# Walking through a minibinder interface with hyoscyamine 6-dioxygenase

The binder covers an exposed β-strand and the neighboring sheet surface on the Fe2OG dioxygenase domain of hyoscyamine 6-dioxygenase from Hyoscyamus niger. This surface offers backbone hydrogen bonds, a hydrophobic patch and aspartates in the bordering loops.

Target sequence: QIQMMLTNYYPPCPDPSSTLGSGGHYDGNLITLLQQDLPGLQQLIVKDATWIAVQPIPTAFVVNLGLTLKVITNEKFEGSIHRVVTDPTRDRVSIATLIGP

Starting minibinder, 84 residues: QNFDLSLLKIPLSSGSIIFILLLPPRDIREIFASDKDREEFKRQVIEAYRENGVSTKNLTISLSSEPPKNKPHIIQQITIIRQN

Here is the predicted structure of the unmutated complex.
């Protein structure tokens, strides 16, 4: 069993339209538990090619399902592509706990 | 500087325990305030595991200020890896 915790700091970015905090991706692990303080996380709705904000809820984790979970469940459980956008004046922090086999 | 770290213990039916390190949101930004605060955070993480009787032999704590290739904006990260 592997557990990884990432504490991420995203500084303010003067030109958010040209710089992502994190590019669109899937997580490779089983499950990721994410805490975030401010908006910035988005997920892709593939059928619409549209990015939807995942708003912070202070008392809750965001649960991202990973590619390993998709494989071991014969694609019954699938996560989304997600990214982090930047803000011109606000920094943002997040804590991601990644759980692997 | 005190980061108010705590260790969440989730016991499994197998007899194993999963440990999740909790960091209060208000303390997150202080980790990145200076090299001294980051090193103190590392020390306190190790201490939190030891105080709970958890081995630190398989614990890796690394600091990175180098941005990934596709993220030119600097992302500062502290990575903690624990492997059983």
């Amino acid at each position: 069993q592997i557990q990884m915790m990432l504490t991420n700091y995203y500084p303010p970015c003067p030109d958010p339209s040209s710089t992502l905090g994190s590019g669109g991706h899937y997580d490779g692990n089983l499950i990721t538990l994410l805490q975030q303080d401010l908006p910035g996380l988005q997920q892709l709705i593939v059928k619409d090619a549209t990015w939807i904000a995942v708003q912070p809820i202070p008392t809750a984790f965001v649960v991202n399902l990973g590619l390993t979970l998709k494989v071991i469940t014969n694609e019954k459980f699938e996560g989304s592509i997600h990214r982090v956008v930047t803000d011109p004046t606000r920094d943002r922090v997040s804590i991601a706990t990644l759980i692997g086999p | 500087q005190n980061f108010d770290l705590s260790l969440l213990k989730i016991p499994l039916s197998s007899g194993s325990i999963i440990f999740i390190l909790l960091l209060p949101p208000r303390d997150i930004r202080e980790i990145f305030a200076s090299d001294k605060d980051r090193e103190e955070f590392k020390r306190q993480v190790i201490e939190a595991y030891r105080e709970n009787g958890v081995s630190t032999k398989n614990l890796t704590i690394s600091l990175s200020s180098e941005p990934p290739k596709n993220k030119p904006h600097i992302i500062q990260q502290i990575t903690i890896i624990r492997q059983n």

All structures and outcomes here come from computational prediction rather than measurement, so real binding may differ.

At the start, binder strand 4 and the tail after it pair with the backbone of target Q1, Q3, M5 and T7. Strand 2 touches target Q3 and M5, while helix 1 lies against target Y9, V93 and I95. Target residues are always labelled as such, and all others belong to the binder. The starting design serves as the current lead until a variant overtakes it.

## 1. F19Y and H73Y

F19, in strand 2, makes a backbone hydrogen bond to target Q3, and H73, in strand 4, rests on target T19. With tyrosine at both positions, predicted binding is essentially unchanged, and the current lead stays.

Y19 keeps its bond. Y73 spreads over target P11, P12, C13, T19, G21 and T86 and hydrogen-bonds to the backbone of target P12, so a wider footprint need not mean a better design.

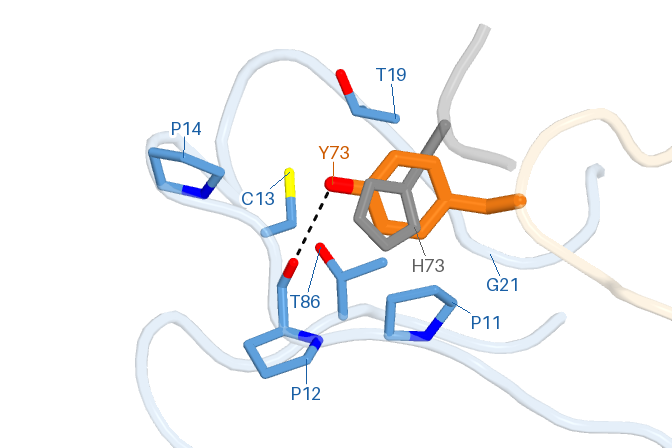
H73Y near target P11, P12, C13 and T19, with the old side chain gray, the new one orange and target residues blue. Only one of the repeated predictions is pictured each time, with dashes for its possible hydrogen bonds; the text follows the consensus of the predictions, so the two can differ.

## 2. I18S and Q76L

I18, in strand 2, grazes target Q1 and Q3, while Q76, in strand 4, grazes target T7 and N8. The variant is predicted to bind far worse and is dropped.

It cannot be placed reliably on the target. Such light contacts hardly explain the loss, though serine may weaken the binder's own sheet.

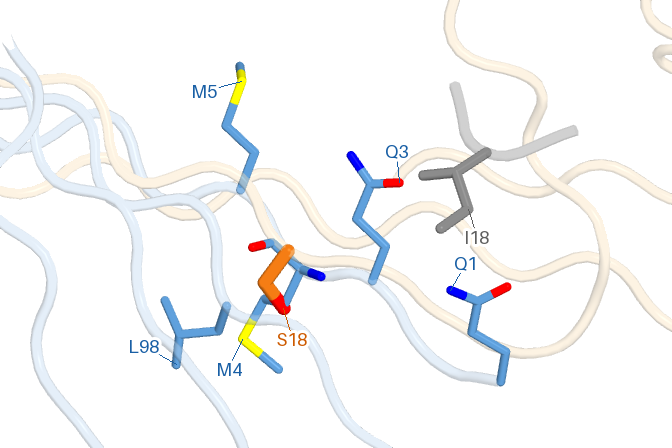
I18S overlaid on the current lead's pose, near target Q1, Q3 and M5.

## 3. R29E and I80L

R29, in helix 1, forms salt bridges with target D37 and D91 and touches target V93. I80 pairs with and lies against target M5. Computed binding goes down sharply, so neither substitution is kept.

No dependable complex emerges. Glutamate would probably repel the aspartates, although leucine's weaker preference for strands could also contribute.

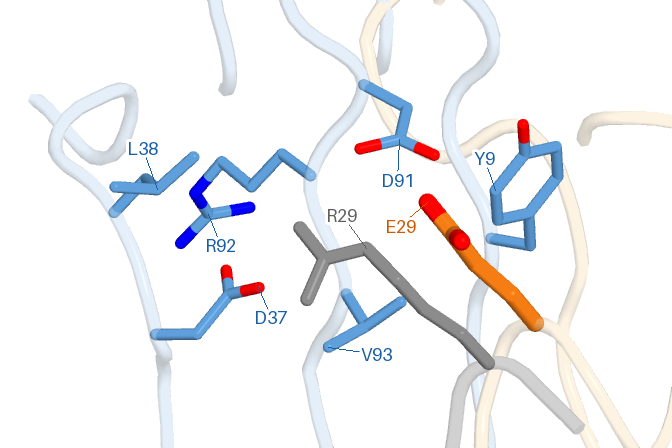
R29E overlaid on the current lead's pose, near target D37, D91 and V93.

## 4. I18T and I20Q

Both isoleucines belong to strand 2, where I18 brushes target Q1 and Q3 and I20 brushes target T97. This pair comes out far behind in the prediction and is discarded.

The binding arrangement becomes uncertain. Polar replacements may remove hydrophobic packing that holds the strand in place.

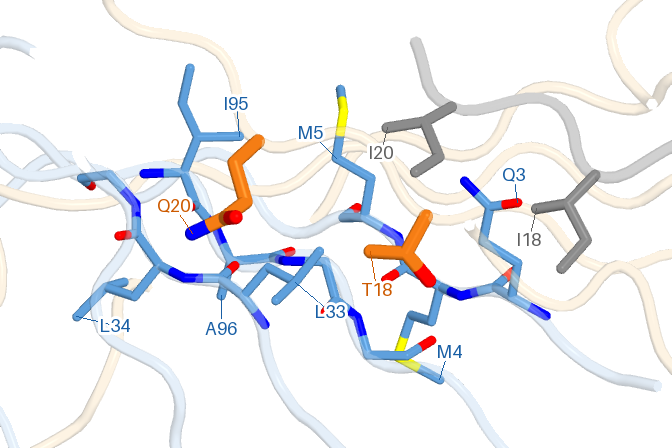
I18T and I20Q overlaid on the current lead's pose, near target Q3, L33 and T97.

## 5. I20E and R82Y

I20 has only marginal contact with target T97, and R82 pairs backbone to backbone with target Q3. Predicted affinity decreases steeply, and the current lead stands.

There is no trustworthy pose to inspect. A charge in the hydrophobic stretch of strand 2 is one plausible cost.

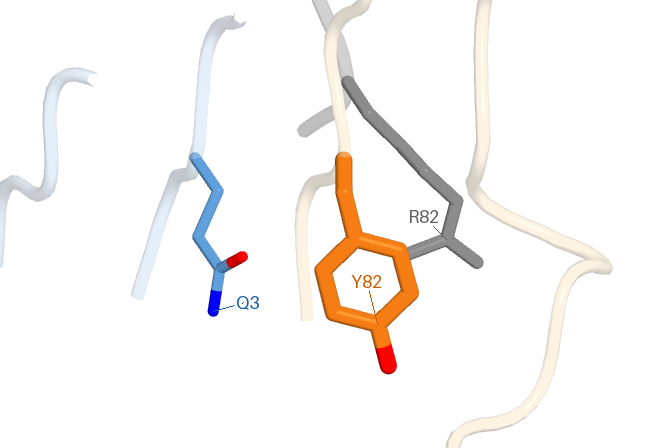
R82Y beside target Q3.

## 6. F32L and I78S

F32, in helix 1, covers target T7, N8 and Y9, while I78 pairs with the backbone of target T7. The combination is computed to be strongly unfavorable and is set aside.

The binder finds no clear placement. Serine retains the backbone groups needed for pairing, but may be poorer at holding them in an extended strand.

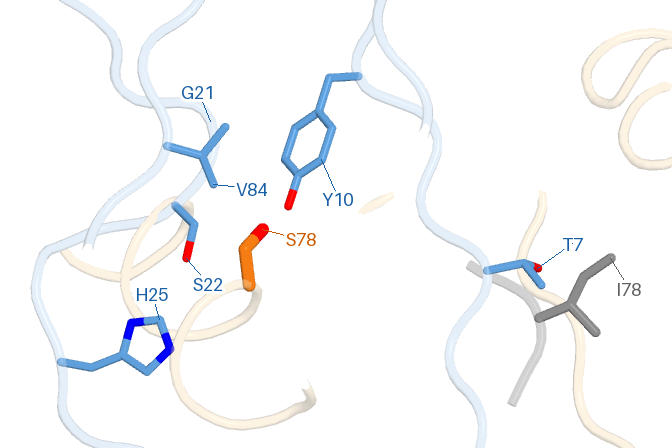
I78S overlaid on the current lead's pose, with target T7, Y10 and G21.

## 7. F19P and I74V

F19 hydrogen-bonds through its backbone to target Q3, and I74, in strand 4, skims target Y9 and P11. The variant comes out ahead in the prediction and becomes the current lead.

P19 preserves the bond, and V74 settles against target N8 and Y10. The smaller valine may fit more closely, or proline may usefully restrict the backbone.

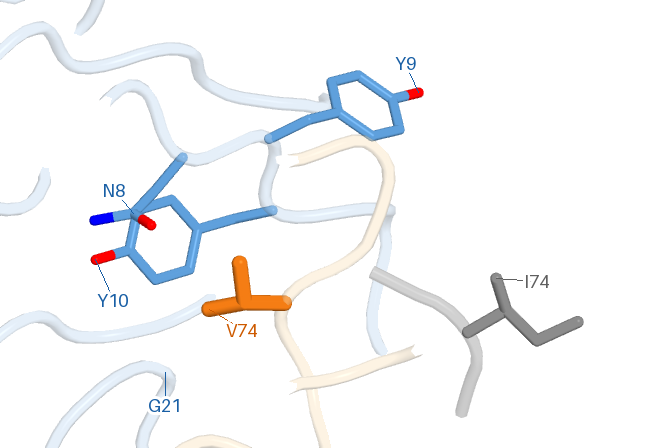
I74V near target N8, Y9 and Y10, with the old binder overlaid on the new pose.

## 8. R29Y and I78Q

R29 now touches target Y9 and forms a salt bridge with target D91. I78 pairs with and rests on target T7. Computed binding goes down a long way, and both substitutions are left behind.

The pose is unresolved. Losing the positive charge, making strand 4 more polar, or both could be responsible.

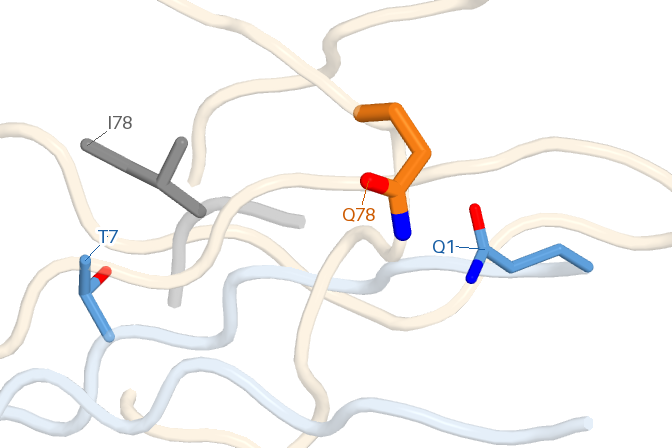
I78Q overlaid on the current lead's pose, with target Q1 and T7.

## 9. I78S and T79R

These strand 4 neighbors contact target T7 and M4, respectively. The variant falls far behind in the prediction and is not retained.

Again no reliable complex is modelled. Each variant with a polar residue at 78 has fared this way, suggesting that the position needs a hydrophobic side chain.

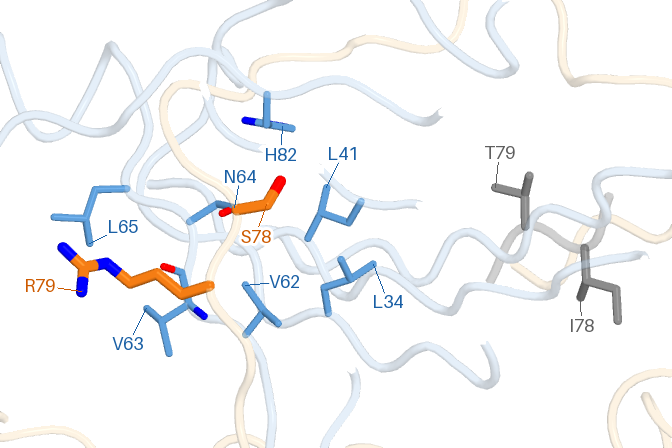
I78S and T79R overlaid on the current lead's pose, with target L34, V62 and N64.

## 10. L22W and P24T

L22, in strand 2, leans on target F61, while P24, in the following loop, has no consistent target contact. Predicted affinity increases, making this the current lead.

W22 spans target Q35, T59, A60 and F61, and T24 just reaches target I95. Between them, L23 gains contact with target M5 and a backbone hydrogen bond to target Q35, although Q83 leaves target I2. The broad indole ring may help, as may freeing the loop from proline.

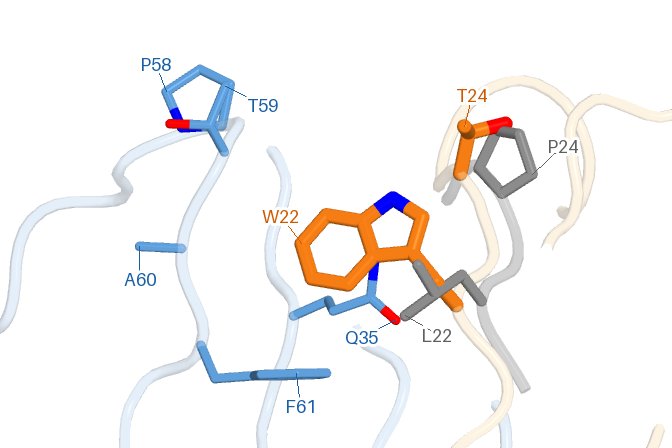
L22W and P24T with target Q35, T59, A60 and F61.

## 11. W22L and Q83K

W22 covers the patch around target F61, and Q83, in the tail, brushes target Q1 and I2. Computed binding holds roughly level, so the current lead remains.

L22 touches only target F61, I20 loses its contact there, and K83 meets target I2. Unless lysine compensates for a loss, tryptophan is probably not the main source of the previous gain.

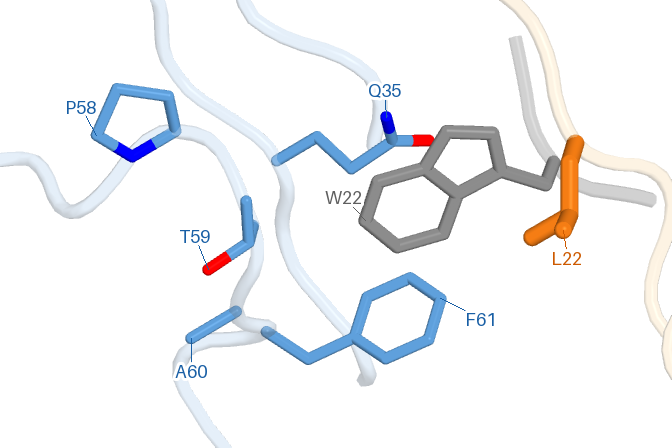
W22L with target Q35, T59, A60 and F61.

## 12. P25S and R29A

In helix 1, P25 sits against target D37, V93 and I95, and R29 bridges target D37 and D91. This variant is predicted to bind worse and is dropped.

S25 touches target Y9 instead, A29 has no lasting contact, and P19 loses its bond to target Q3. The helix seems to lose both hydrophobic and electrostatic anchoring.

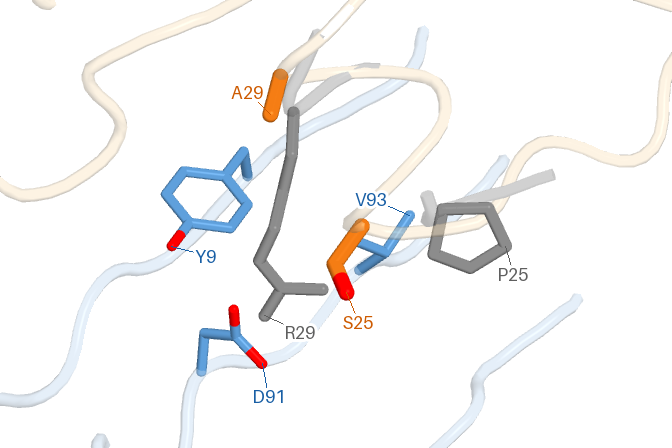
P25S and R29A near target Y9, D91 and V93, with the old binder overlaid on the new pose.

## 13. F32M and Q76A

F32 rests on target Y9, and Q76 hydrogen-bonds to target N8. Computed binding goes up, and both substitutions enter the current lead.

The binder shifts. M32 still meets target Y9, while A76 lies against target T7 and pairs with its backbone. P72 gains target Y10 and P11, as H73 leaves target T19 and V74 leaves target N8. A small alanine may allow the strands to realign, with flexible methionine accommodating the move.

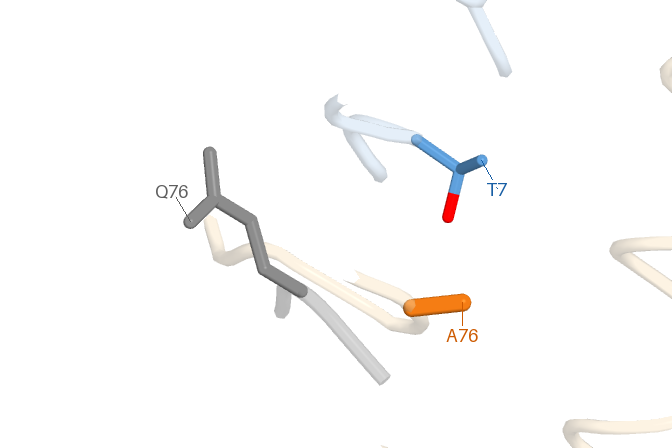
Q76A beside target T7, with the old binder overlaid on the new pose.

## 14. R29K and Q77I

R29 engages target D37, D91 and V93, while Q77, in strand 4, lies across target M4 and L6. Predicted affinity decreases, and neither substitution is carried forward.

K29 trades the salt bridges for contact with target Y9, although R26 picks up target D37. I77 keeps only target L6. Positive charge alone may be insufficient at 29, where arginine's forked tip can span both aspartates.

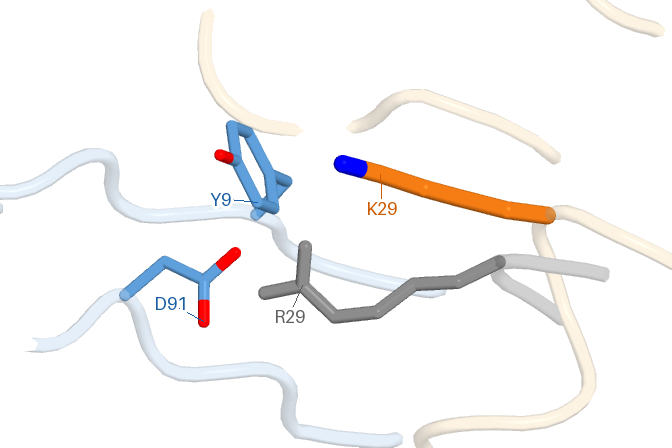
R29K near target Y9 and D91, with the old binder overlaid on the new pose.

## 15. L23F and I78L

L23 touches target M5 and I95 and bonds through its backbone to target Q35. I78 now pairs with and packs against target M5. The variant is computed to be unfavorable, leaving the current lead in place.

F23 keeps the same partners, but L78 loses the pairing and scarcely reaches target M5. Isoleucine's β-branching, which favors strands, may therefore matter alongside its hydrophobicity.

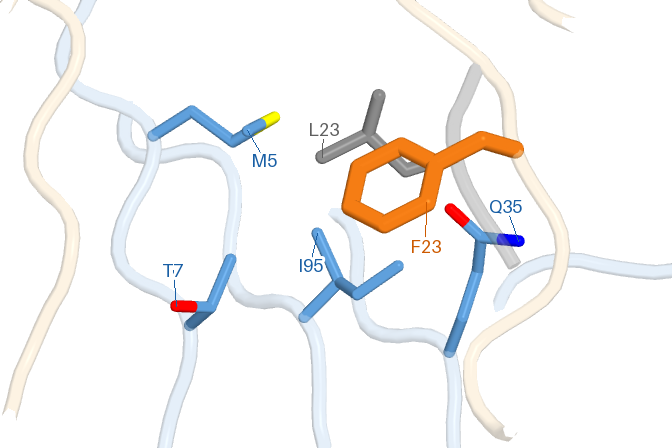
L23F among target M5, T7, Q35 and I95.

## 16. M32F and I75P

Both M32 and I75 contact target Y9, and I75 also pairs with the backbone of target T7. The pair is predicted to bind much worse and is discarded.

In a shifted pose, F32 touches target T7 and Y9, P75 touches target Y10, and A76 pairs with target Y9. Proline lacks an amide hydrogen and probably disrupts the alignment of the paired strand.

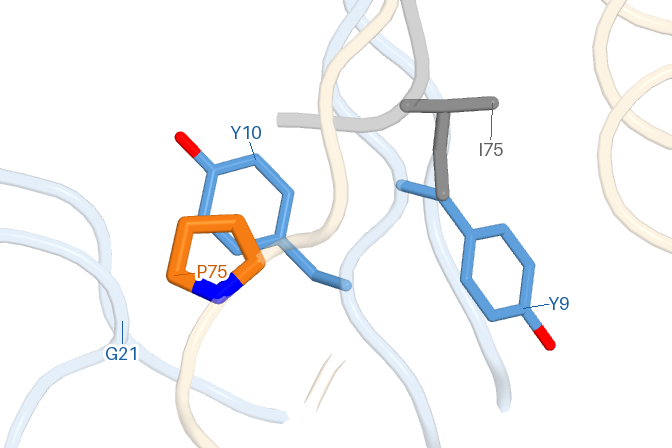
I75P near target Y9, Y10 and G21, with the old binder overlaid on the new pose.

## 17. L8Y and R29M

L8, in strand 1, touches target F61, and R29 holds target D37 and D91 while resting on target V93. The variant comes out behind in the prediction and is not kept.

Y8 retains its partner, but M29 moves to target Y9, and I28 loses target V93 and I95. Without the salt bridges, helix 1 may sit less securely on the hydrophobic patch.

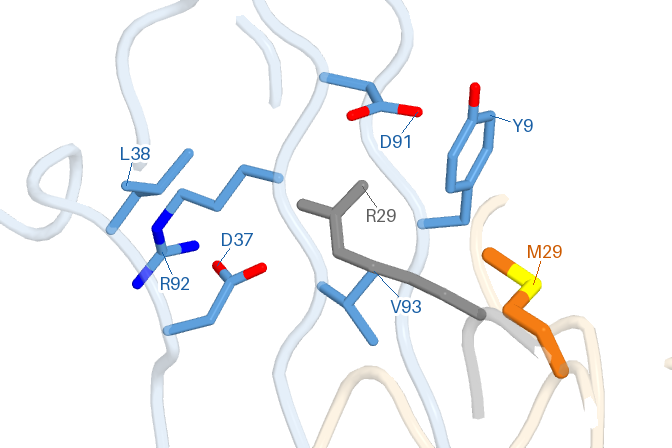
R29M with target Y9, D37, D91 and V93.

## 18. I28V and I75V

I28, in helix 1, contacts target T7, V93 and I95, while I75 pairs with target T7 and touches target Y9. Predicted affinity stays about the same, and the current lead is retained.

V28 keeps all its partners, and V75 keeps the pairing but loses target Y9. Both sites appear to tolerate a smaller β-branched side chain.

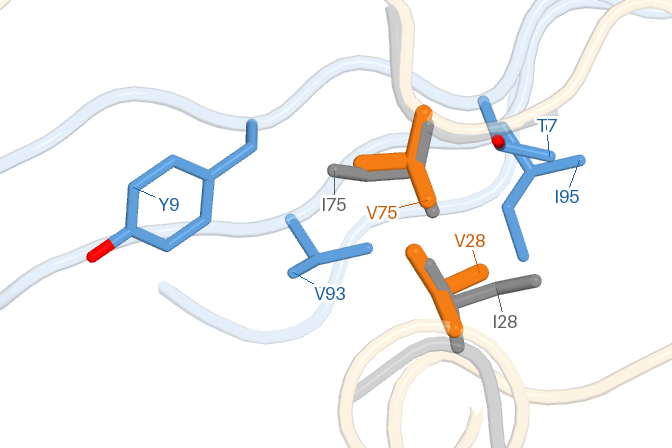
I28V and I75V with target T7, Y9, V93 and I95.

## The resulting design

Variant 13 is the best overall, carrying F19P, L22W, P24T, F32M, I74V and Q76A. It is predicted to bind far better than the start, with a confidently modelled interface.

Final sequence: QNFDLSLLKIPLSSGSIIPILWLTPRDIREIMASDKDREEFKRQVIEAYRENGVSTKNLTISLSSEPPKNKPHVIAQITIIRQN

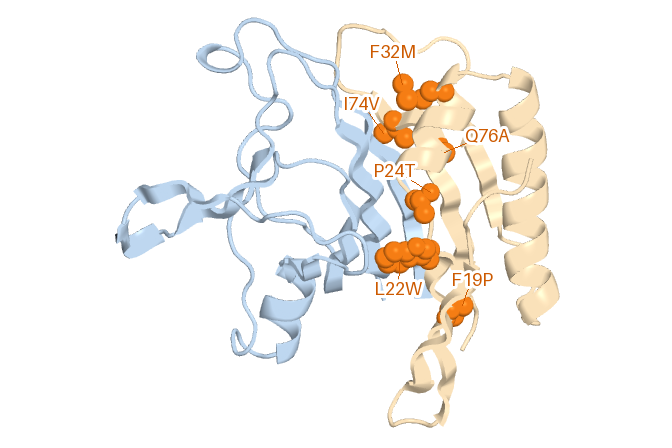
The whole final complex, with the target pale blue, the binder pale orange and side chains that differ from the start as orange spheres.

## What this target wants from a binder

Because the substitutions come in pairs, preferences at single positions remain inferences. The predictions favor a long paired strand, with H73 bonding to target Y9, I75 and A76 to target T7, I78 to target M5, I80 to target Q3 and R82 to target Q1. They support β-branched hydrophobic residues at 74, 75 and 78, and alanine at 76 together with methionine at 32.

Beside this strand, they favor nonpolar side chains at 21, 23, 25 and 28 over target M5, V93 and I95, and arginine at 29 between target D37 and D91. Leucine or tryptophan can serve at 22 against target F61.

The predictions argue against replacing R29, even with lysine, against polar residues at 18, 20 or 78, and against proline at 75, although proline is accepted at 19.